Client: The target is an N-acetyltransferase domain-containing protein from Gammaproteobacteria, with this sequence: MNNVIITQLDPVKVPLVKRFYKEHYPTGKANKSELIYSLLLDNELCGIVRFRTIENNRLLTGMAISKQHRGKQLGSQLMDYCAQHTLTEDDYCFAYAHLTNFYARHLFIQIDPKDLPNGLRVLYERYSNSGKDLIPMHYQQNC

The starting design is a 64-residue minibinder: QIEFRVYPLDNGRYMLFINGEYIIMTRGQFEDFIQFLREDAEDDEEDERLLDELDEFLAEAEAQ

A model of the two together, with the target as the first chain:
Amino acid sequence: MNNVIITQLDPVKVPLVKRFYKEHYPTGKANKSELIYSLLLDNELCGIVRFRTIENNRLLTGMAISKQHRGKQLGSQLMDYCAQHTLTEDDYCFAYAHLTNFYARHLFIQIDPKDLPNGLRVLYERYSNSGKDLIPMHYQQNC
Amino acid sequence: QIEFRVYPLDNGRYMLFINGEYIIMTRGQFEDFIQFLREDAEDDEEDERLLDELDEFLAEAEAQ
């Protein structure tokens, strides 16, 4: 079948992420200070996820799979890799309502916004006030 | 240091080697990548020199 390779992106390659977001996630932004994982399918860049540090926590953000390859479970493979290599209980995400089941399958639990750590709560409120309908979730490992 | 090599492929695609990884792109994707790479390099003189080397490599690759 097809060959999937997931790696931590070298910061000098951030322009690849910007090109990818232009095509597949136009509101996405990336910078060299973020922890970024890339997913290649048969040497084609098909997926990106970023971790943004906010005080003592991280926000999993910018999750995107190329439009041509959606429905092939690549997002799940990318999340499985993150769970094996990166995710801890310091990690949160702000999920659109239609994606909460996806993140829940990867051990993110919906929480009350008032239970967010301070820096994340301020950011969440800013996004909500700008009209984004986001649901805060917290990574809680079962082990 | 960024190491780049570019190889033309069939159907107007390119194989780009960037610091140990091969990435396949269409011509348009490649042009967008180069534009973003130049925008990032404008903040760093060292990166501008590397982009000049990339332009030379691209011209050589396209001549083949």
């Amino acid at each position: 079948m097809n060959n999937v390779i997931i790696t931590q992106l070298d910061p000098v390659k951030v322009p690849l992420v910007k090109r990818f977001y232009k095509e597949h996630y136009p509101t996405g932004k990336a910078n060299k200070s973020e922890l970024i994982y890339s997913l290649l399918l048969d040497n084609e860049l098909c997926g990106i996820v970023r971790f943004r540090t906010i005080e003592n926590n991280r926000l999993l953000t910018g999750m995107a799979i190329s439009k041509q390859h959606r429905g092939k479970q690549l997002g799940s493979q990318l999340m499985d890799y993150c769970a094996q290599h990166t995710l801890t209980e310091d990690d949160y995400c702000f999920a659109y309502a239609h994606l909460t089941n996806f993140y829940a399958r990867h051990l993110f639990i919906q929480i009350d916004p008032k239970d967010l750590p301070n820096g994340l709560r301020v950011l969440y409120e800013r996004y909500s006030n700008s009209g984004k309908d986001l649901i805060p979730m917290h990574y809680q490992q079962n082990c | 240091q960024i190491e780049f090599r570019v190889y033309p492929l069939d159907n107007g695609r390119y194989m780009l080697f960037i610091n140990g990884e091969y990435i396949i792109m269409t011509r348009g994707q490649f042009e967008d990548f180069i534009q973003f790479l130049r925008e990032d390099a404008e903040d760093d003189e060292e990166d501008e020199r590397l982009l000049d080397e990339l332009d030379e490599f691209l011209a050589e690759a396209e001549a083949q």

Where do they meet?

Consultant: The site centres on a helical stretch of the target, with nonpolar Val12, Pro15 and Leu16 among charged Lys13, Lys18, Arg19, Lys22 and Glu23. The binder lays its first helix against this stretch, while its third strand hydrogen-bonds to the target's loop residue Asn43. All structures and binding effects here are computed predictions, not measurements.

Client: What happens in the first trial, with Gln29→Ser and Leu37→Asn in the binder's first helix?

Consultant: The modelled interface deteriorates. Gln29 lies against the target's Arg19 and hydrogen-bonds to Glu23, while Leu37 covers Pro15. The variant has no reliable placement, but serine may be too short and asparagine too polar for those jobs.

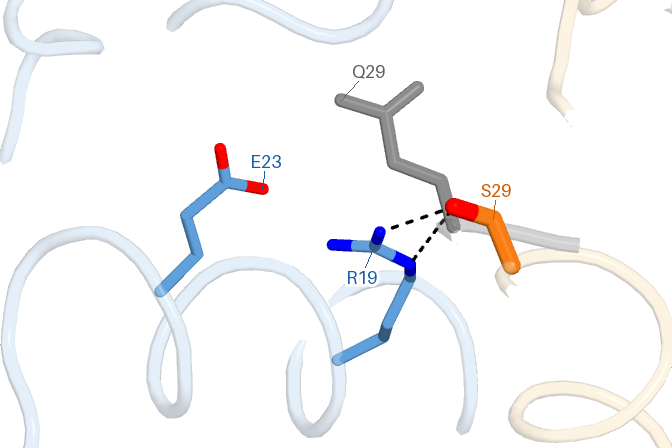
Gln29→Ser beside target Arg19 and Glu23, with the old side chain gray, the new one orange and target residues blue. These views use one predicted model apiece and draw its polar contacts as dashes; a bond that most other predictions lack is treated as absent in the text.

Client: And Tyr22→Asp with Ile23→His, in the third strand?

Consultant: Again the modelled interface deteriorates, and the docking becomes uncertain. Tyr22 makes a backbone hydrogen bond to the target's Asn43, and Ile23 only grazes the target. Aspartate is a poor strand former, which might unsettle that bond.

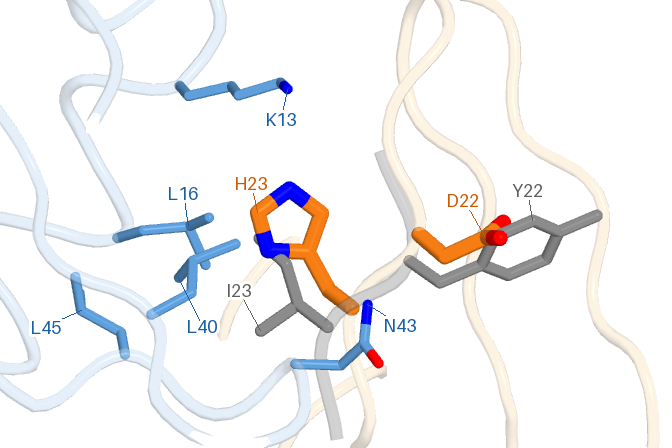
Tyr22→Asp and Ile23→His near target Lys13, Leu16, Leu40, Asn43 and Leu45.

Client: What about Asp32→Met with Leu37→Pro?

Consultant: The prediction is a poorer interface, with no dependable binding arrangement. Methionine cannot reproduce Asp32's salt bridge to the target's Lys22, and proline may distort the helix where Leu37 meets Pro15.

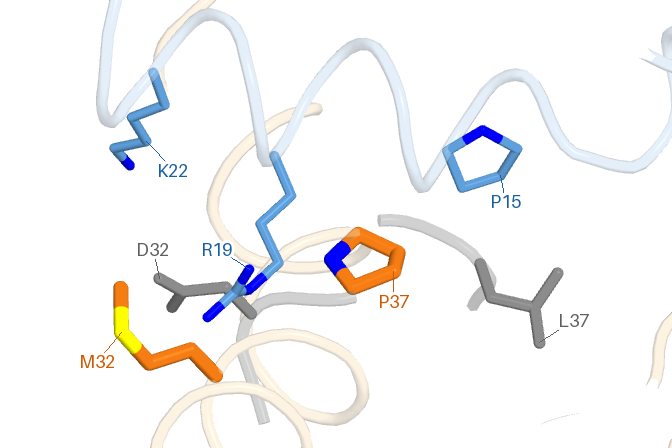
Asp32→Met and Leu37→Pro near target Pro15, Arg19 and Lys22.

Client: Next come Asn19→Tyr and Ile24→His.

Consultant: These make the modelled interface deteriorate, leaving its geometry unresolved. The binder's loop residue Asn19 brushes Asp10, Val12 and Lys13, while Ile24 rests on Asn43 and pairs with it backbone to backbone. Either new ring could crowd its surroundings.

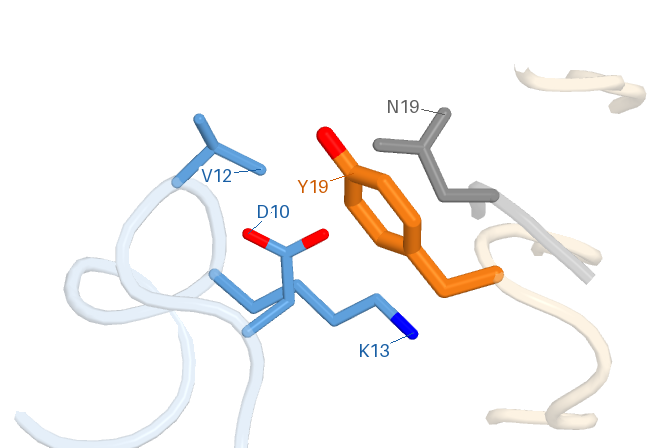
Asn19→Tyr, overlaid on the earlier design's pose, near target Asp10, Val12 and Lys13.

Client: How do Glu21→Asp and Ile24→Phe fare?

Consultant: The modelled interface worsens, and no convincing complex emerges. Glu21 hydrogen-bonds to the target's Thr7 and forms a salt bridge with Lys13. Aspartate keeps the charge but may lack the reach, and phenylalanine may be too bulky beside Asn43.

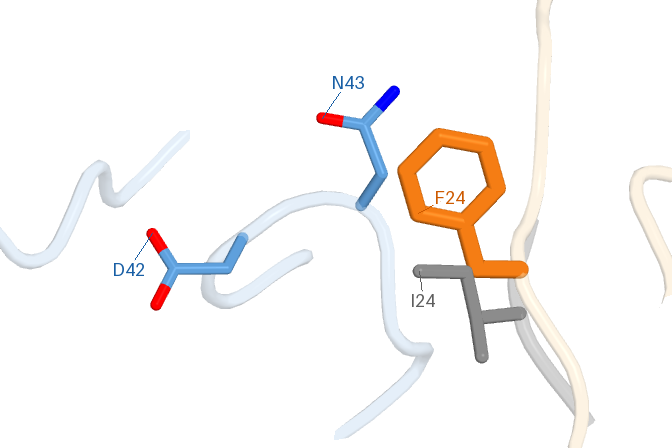
Ile24→Phe near target Asp42 and Asn43.

Client: What follows from Asn19→Glu and Phe33→Val?

Consultant: A deterioration of the modelled interface, with the binder's position in doubt. Phe33 spans the target's Pro15, Leu16 and Arg19, more than valine is likely to cover. Glutamate also brings negative charge near the target's Asp10.

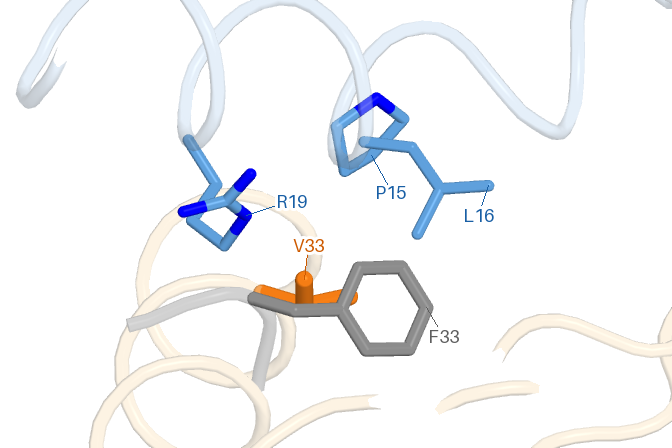
Phe33→Val near target Pro15, Leu16 and Arg19.

Client: And Ile2→Val with Asp40→Leu?

Consultant: The modelled interface deteriorates here too, and the placement cannot be trusted. Valine offers the target's Val12 less surface than Ile2 does. Asp40 touches Pro15 and pairs with Lys18, a salt bridge leucine cannot make.

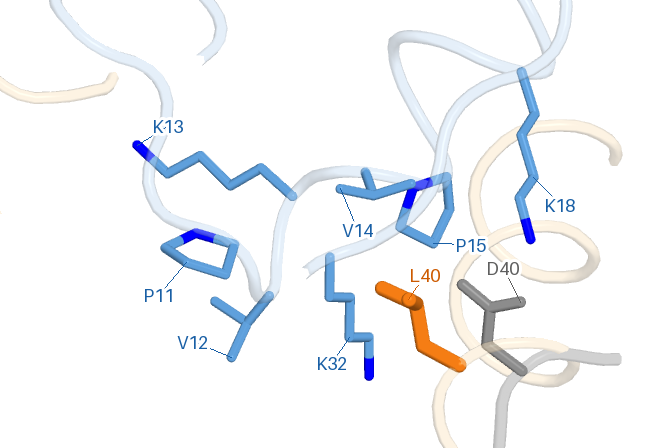
Asp40→Leu, overlaid on the earlier design's pose, with nearby target residues including Pro15 and Lys18.

Client: What about Ile18→Leu and Ile24→Val, in the second and third strands?

Consultant: The modelled interface improves, making this the best design so far. Leu18 keeps the backbone hydrogen bond and packing with the target's Lys13, but touches Val12 in place of Leu16. Val24 retains the backbone bond to Asn43 without packing against it. Leucine's different branching may fit better, though either substitution could be responsible.

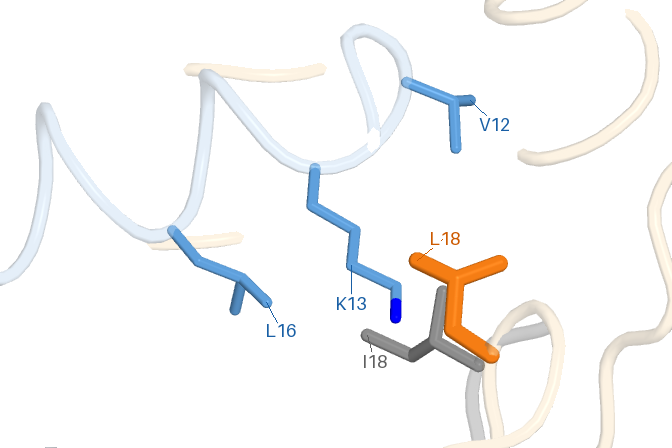
Ile18→Leu near target Val12, Lys13 and Leu16.

Client: Building on that, what do Phe33→Met and Gln35→Glu do?

Consultant: The modelled interface deteriorates sharply, with no credible docking. Gln35 has no lasting target contact, so suspicion falls on exchanging Phe33's flat ring over Pro15 and Leu16 for a flexible chain, though the added charge could matter.

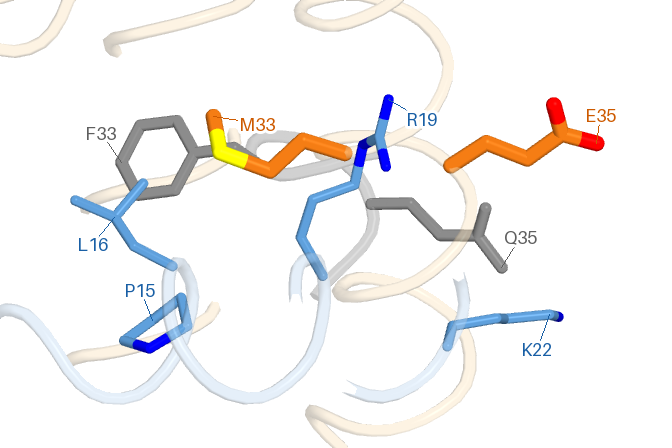
Phe33→Met and Gln35→Glu near target Pro15, Leu16, Arg19 and Lys22.

Client: And Glu21→Ser with Phe36→Asn?

Consultant: The predicted interface is far poorer, and its arrangement is unclear. Serine cannot replace Glu21's salt bridge to the target's Lys13. Phe36 lies across Pro15, Lys18, Arg19 and Lys22, whose hydrocarbon portions probably suit a nonpolar partner better than asparagine.

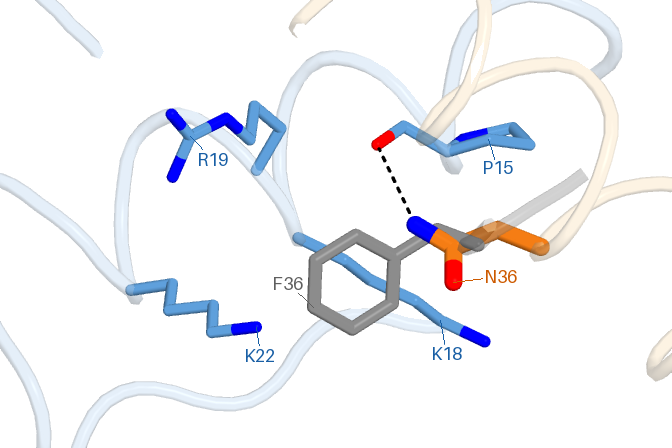
Phe36→Asn near target Pro15, Lys18, Arg19 and Lys22.

Client: How about Leu18→Phe with Phe33→Val?

Consultant: There is a large deterioration in the modelled interface, and no settled placement. Phenylalanine may not fit where Leu18 meets the target's Val12 and Lys13, while valine again removes the ring over Pro15 and Leu16.

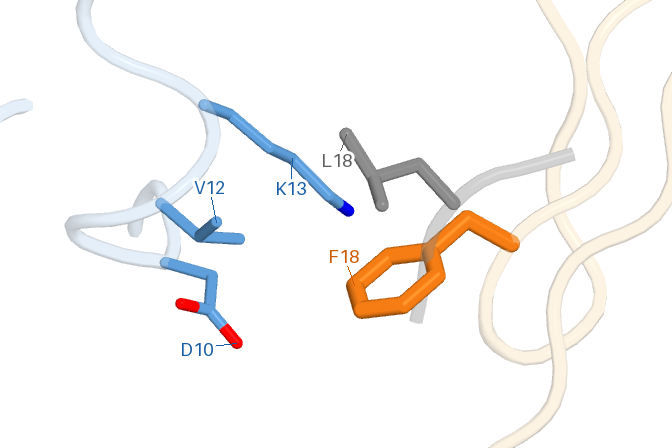
Leu18→Phe, overlaid on the earlier design's pose, near target Asp10, Val12 and Lys13.

Client: What comes of Val24→Ala and Phe36→Ile?

Consultant: An improved modelled interface, and both are carried forward. Ala24 keeps the backbone bond to the target's Asn43 and now packs against it, as does the binder's Met15, perhaps because a smaller side chain allows a closer approach. Ile36 holds Pro15, Lys18 and Arg19, although it and Asp32 stop packing against Lys22. The binder's Asp44 gains contact with Lys32, while its Glu46 comes near the like-charged Asp10.

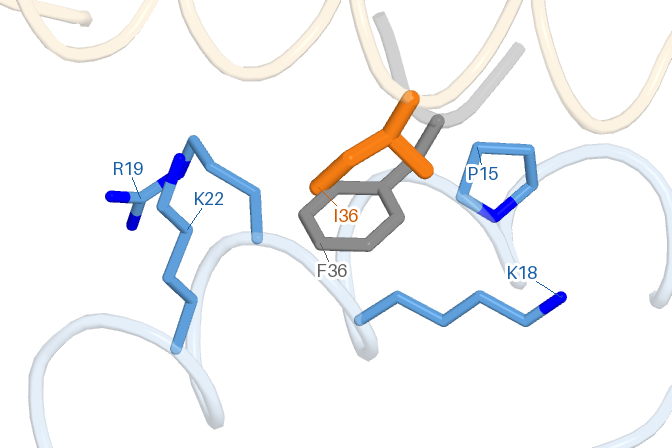
Phe36→Ile near target Pro15, Lys18, Arg19 and Lys22.

Client: And the binder's Leu16→Phe with Ala24→Ser?

Consultant: Compared with the best design so far, the modelled interface deteriorates. Phe16 touches the target's Leu16, as leucine does. Ser24 keeps the backbone bond to Asn43 but loses the packing. That loss may outweigh a new contact between the binder's Ile23 and Leu40, and the easing of the Glu46 repulsion.

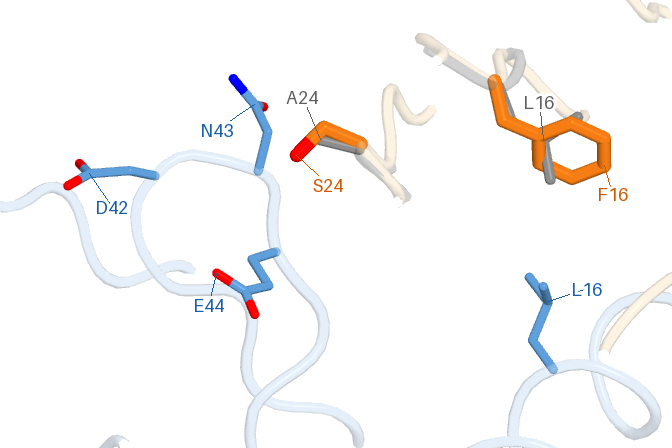
Ala24→Ser and Leu16→Phe near target Leu16, Asp42, Asn43 and Glu44.

Client: What about Asn19→Val with Asp47→Met?

Consultant: The modelled interface is essentially unchanged, and neither is kept. Val19 trades a hydrogen bond to the target's Asp10 for packing on Asp10 and Lys13, plus a backbone bond to Lys13. In the second helix, Met47 gives up the salt bridge to Lys32 and finds no stable partner. Some packing on the target's Val12 and Leu16 also disappears, so gains and losses may cancel.

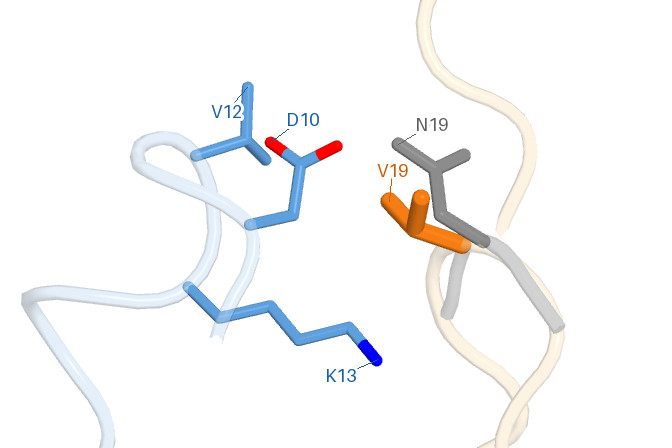
Asn19→Val near target Asp10, Val12 and Lys13.

Client: Then Phe33→Tyr with Asp47→Leu?

Consultant: With these the modelled interface improves, and both stay. Tyr33 preserves the ring's contacts with the target's Pro15, Leu16 and Arg19. Leu47 exchanges the Lys32 salt bridge for packing on Val12. The binder's Asp40 gains contact with Pro15, and Glu46 leaves Asp10, although other contacts with Lys32 go too. More nonpolar coverage and less repulsion plausibly explain the gain.

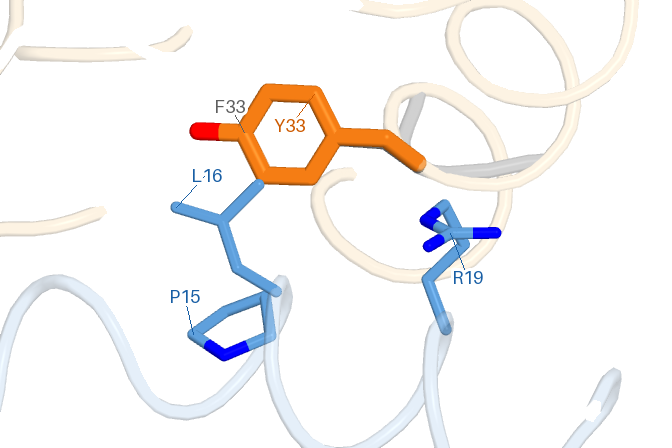
Phe33→Tyr near target Pro15, Leu16 and Arg19.

Client: What do Glu48→Arg and Leu50→Ile do in the second helix?

Consultant: They improve the modelled interface and join the best design so far. Position 48 has no persistent target contact before or after, and position 50 only skims Val12. Elsewhere, Asp32 regains packing on Lys22, while contacts with the target's Leu16 and Val12 are lost. These shifts do not clearly explain the outcome.

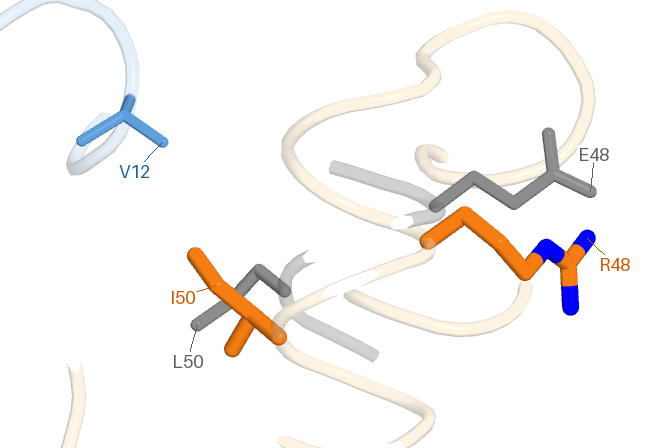
Leu50→Ile and Glu48→Arg with target Val12.

Client: And Tyr33→Phe with Ile36→Ala?

Consultant: The modelled interface deteriorates greatly. Phe33 touches the same target residues as tyrosine, but Ala36 reaches only Pro15, losing Lys18 and Arg19. The binder's Leu18, Asp40 and Leu47 also lose packing. Shrinking position 36 is the likelier cause, though it is not tested alone.

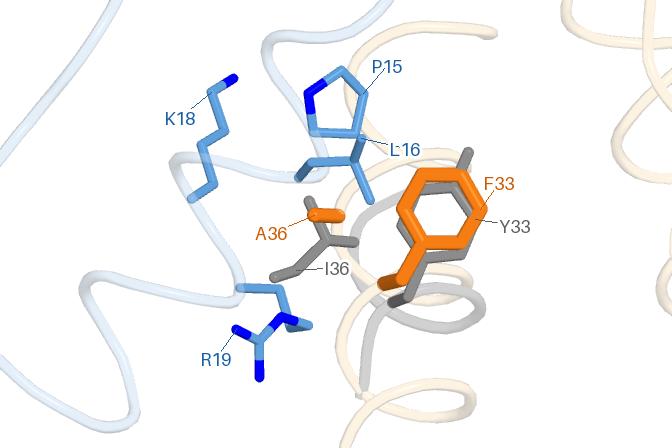
Tyr33→Phe and Ile36→Ala near target Pro15, Leu16, Lys18 and Arg19.

Client: Which design is best overall?

Consultant: The one carrying Ile18→Leu, Ile24→Ala, Phe33→Tyr, Phe36→Ile, Asp47→Leu, Glu48→Arg and Leu50→Ile. Its interface is confidently predicted and far better than the modelled starting one. Its sequence is: QIEFRVYPLDNGRYMLFLNGEYIAMTRGQFEDYIQILREDAEDDEELRRILDELDEFLAEAEAQ

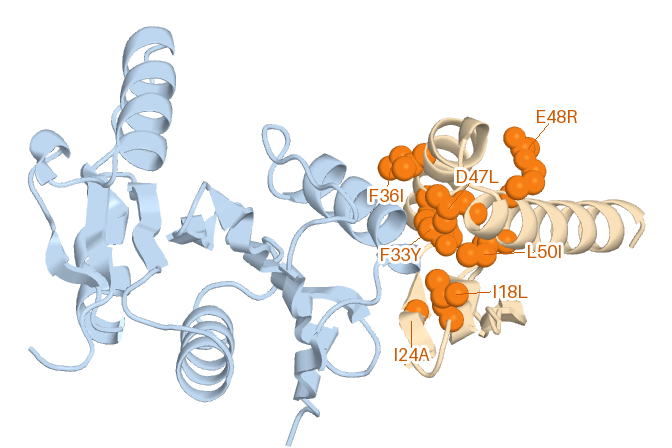
The final complex, with the target pale blue, the binder pale orange and side chains that differ from the start as orange spheres.

Client: So what does this target want from a binder?

Consultant: The predictions favor nonpolar coverage of the target's Val12, Pro15 and Leu16. On the binder, that means an aromatic ring at 33, a substantial hydrophobic side chain such as isoleucine at 36, and leucine at 18, 37 and 47. They also favor a small nonpolar residue at 24, where the strand bonds to the Asn43 backbone.

Around that core, the favored designs keep the binder's Glu21, Asp32 and Asp40 opposite the target's Lys13, Lys22 and Lys18, with Gln29 reaching Glu23. The salt bridge from position 47 appears dispensable.

The predictions argue against rings or serine at 24, valine or methionine at 33, alanine or asparagine at 36, proline in the first helix, and shortening or neutralizing those three acidic side chains. Because every trial pairs two substitutions, each preference for a single position remains an inference.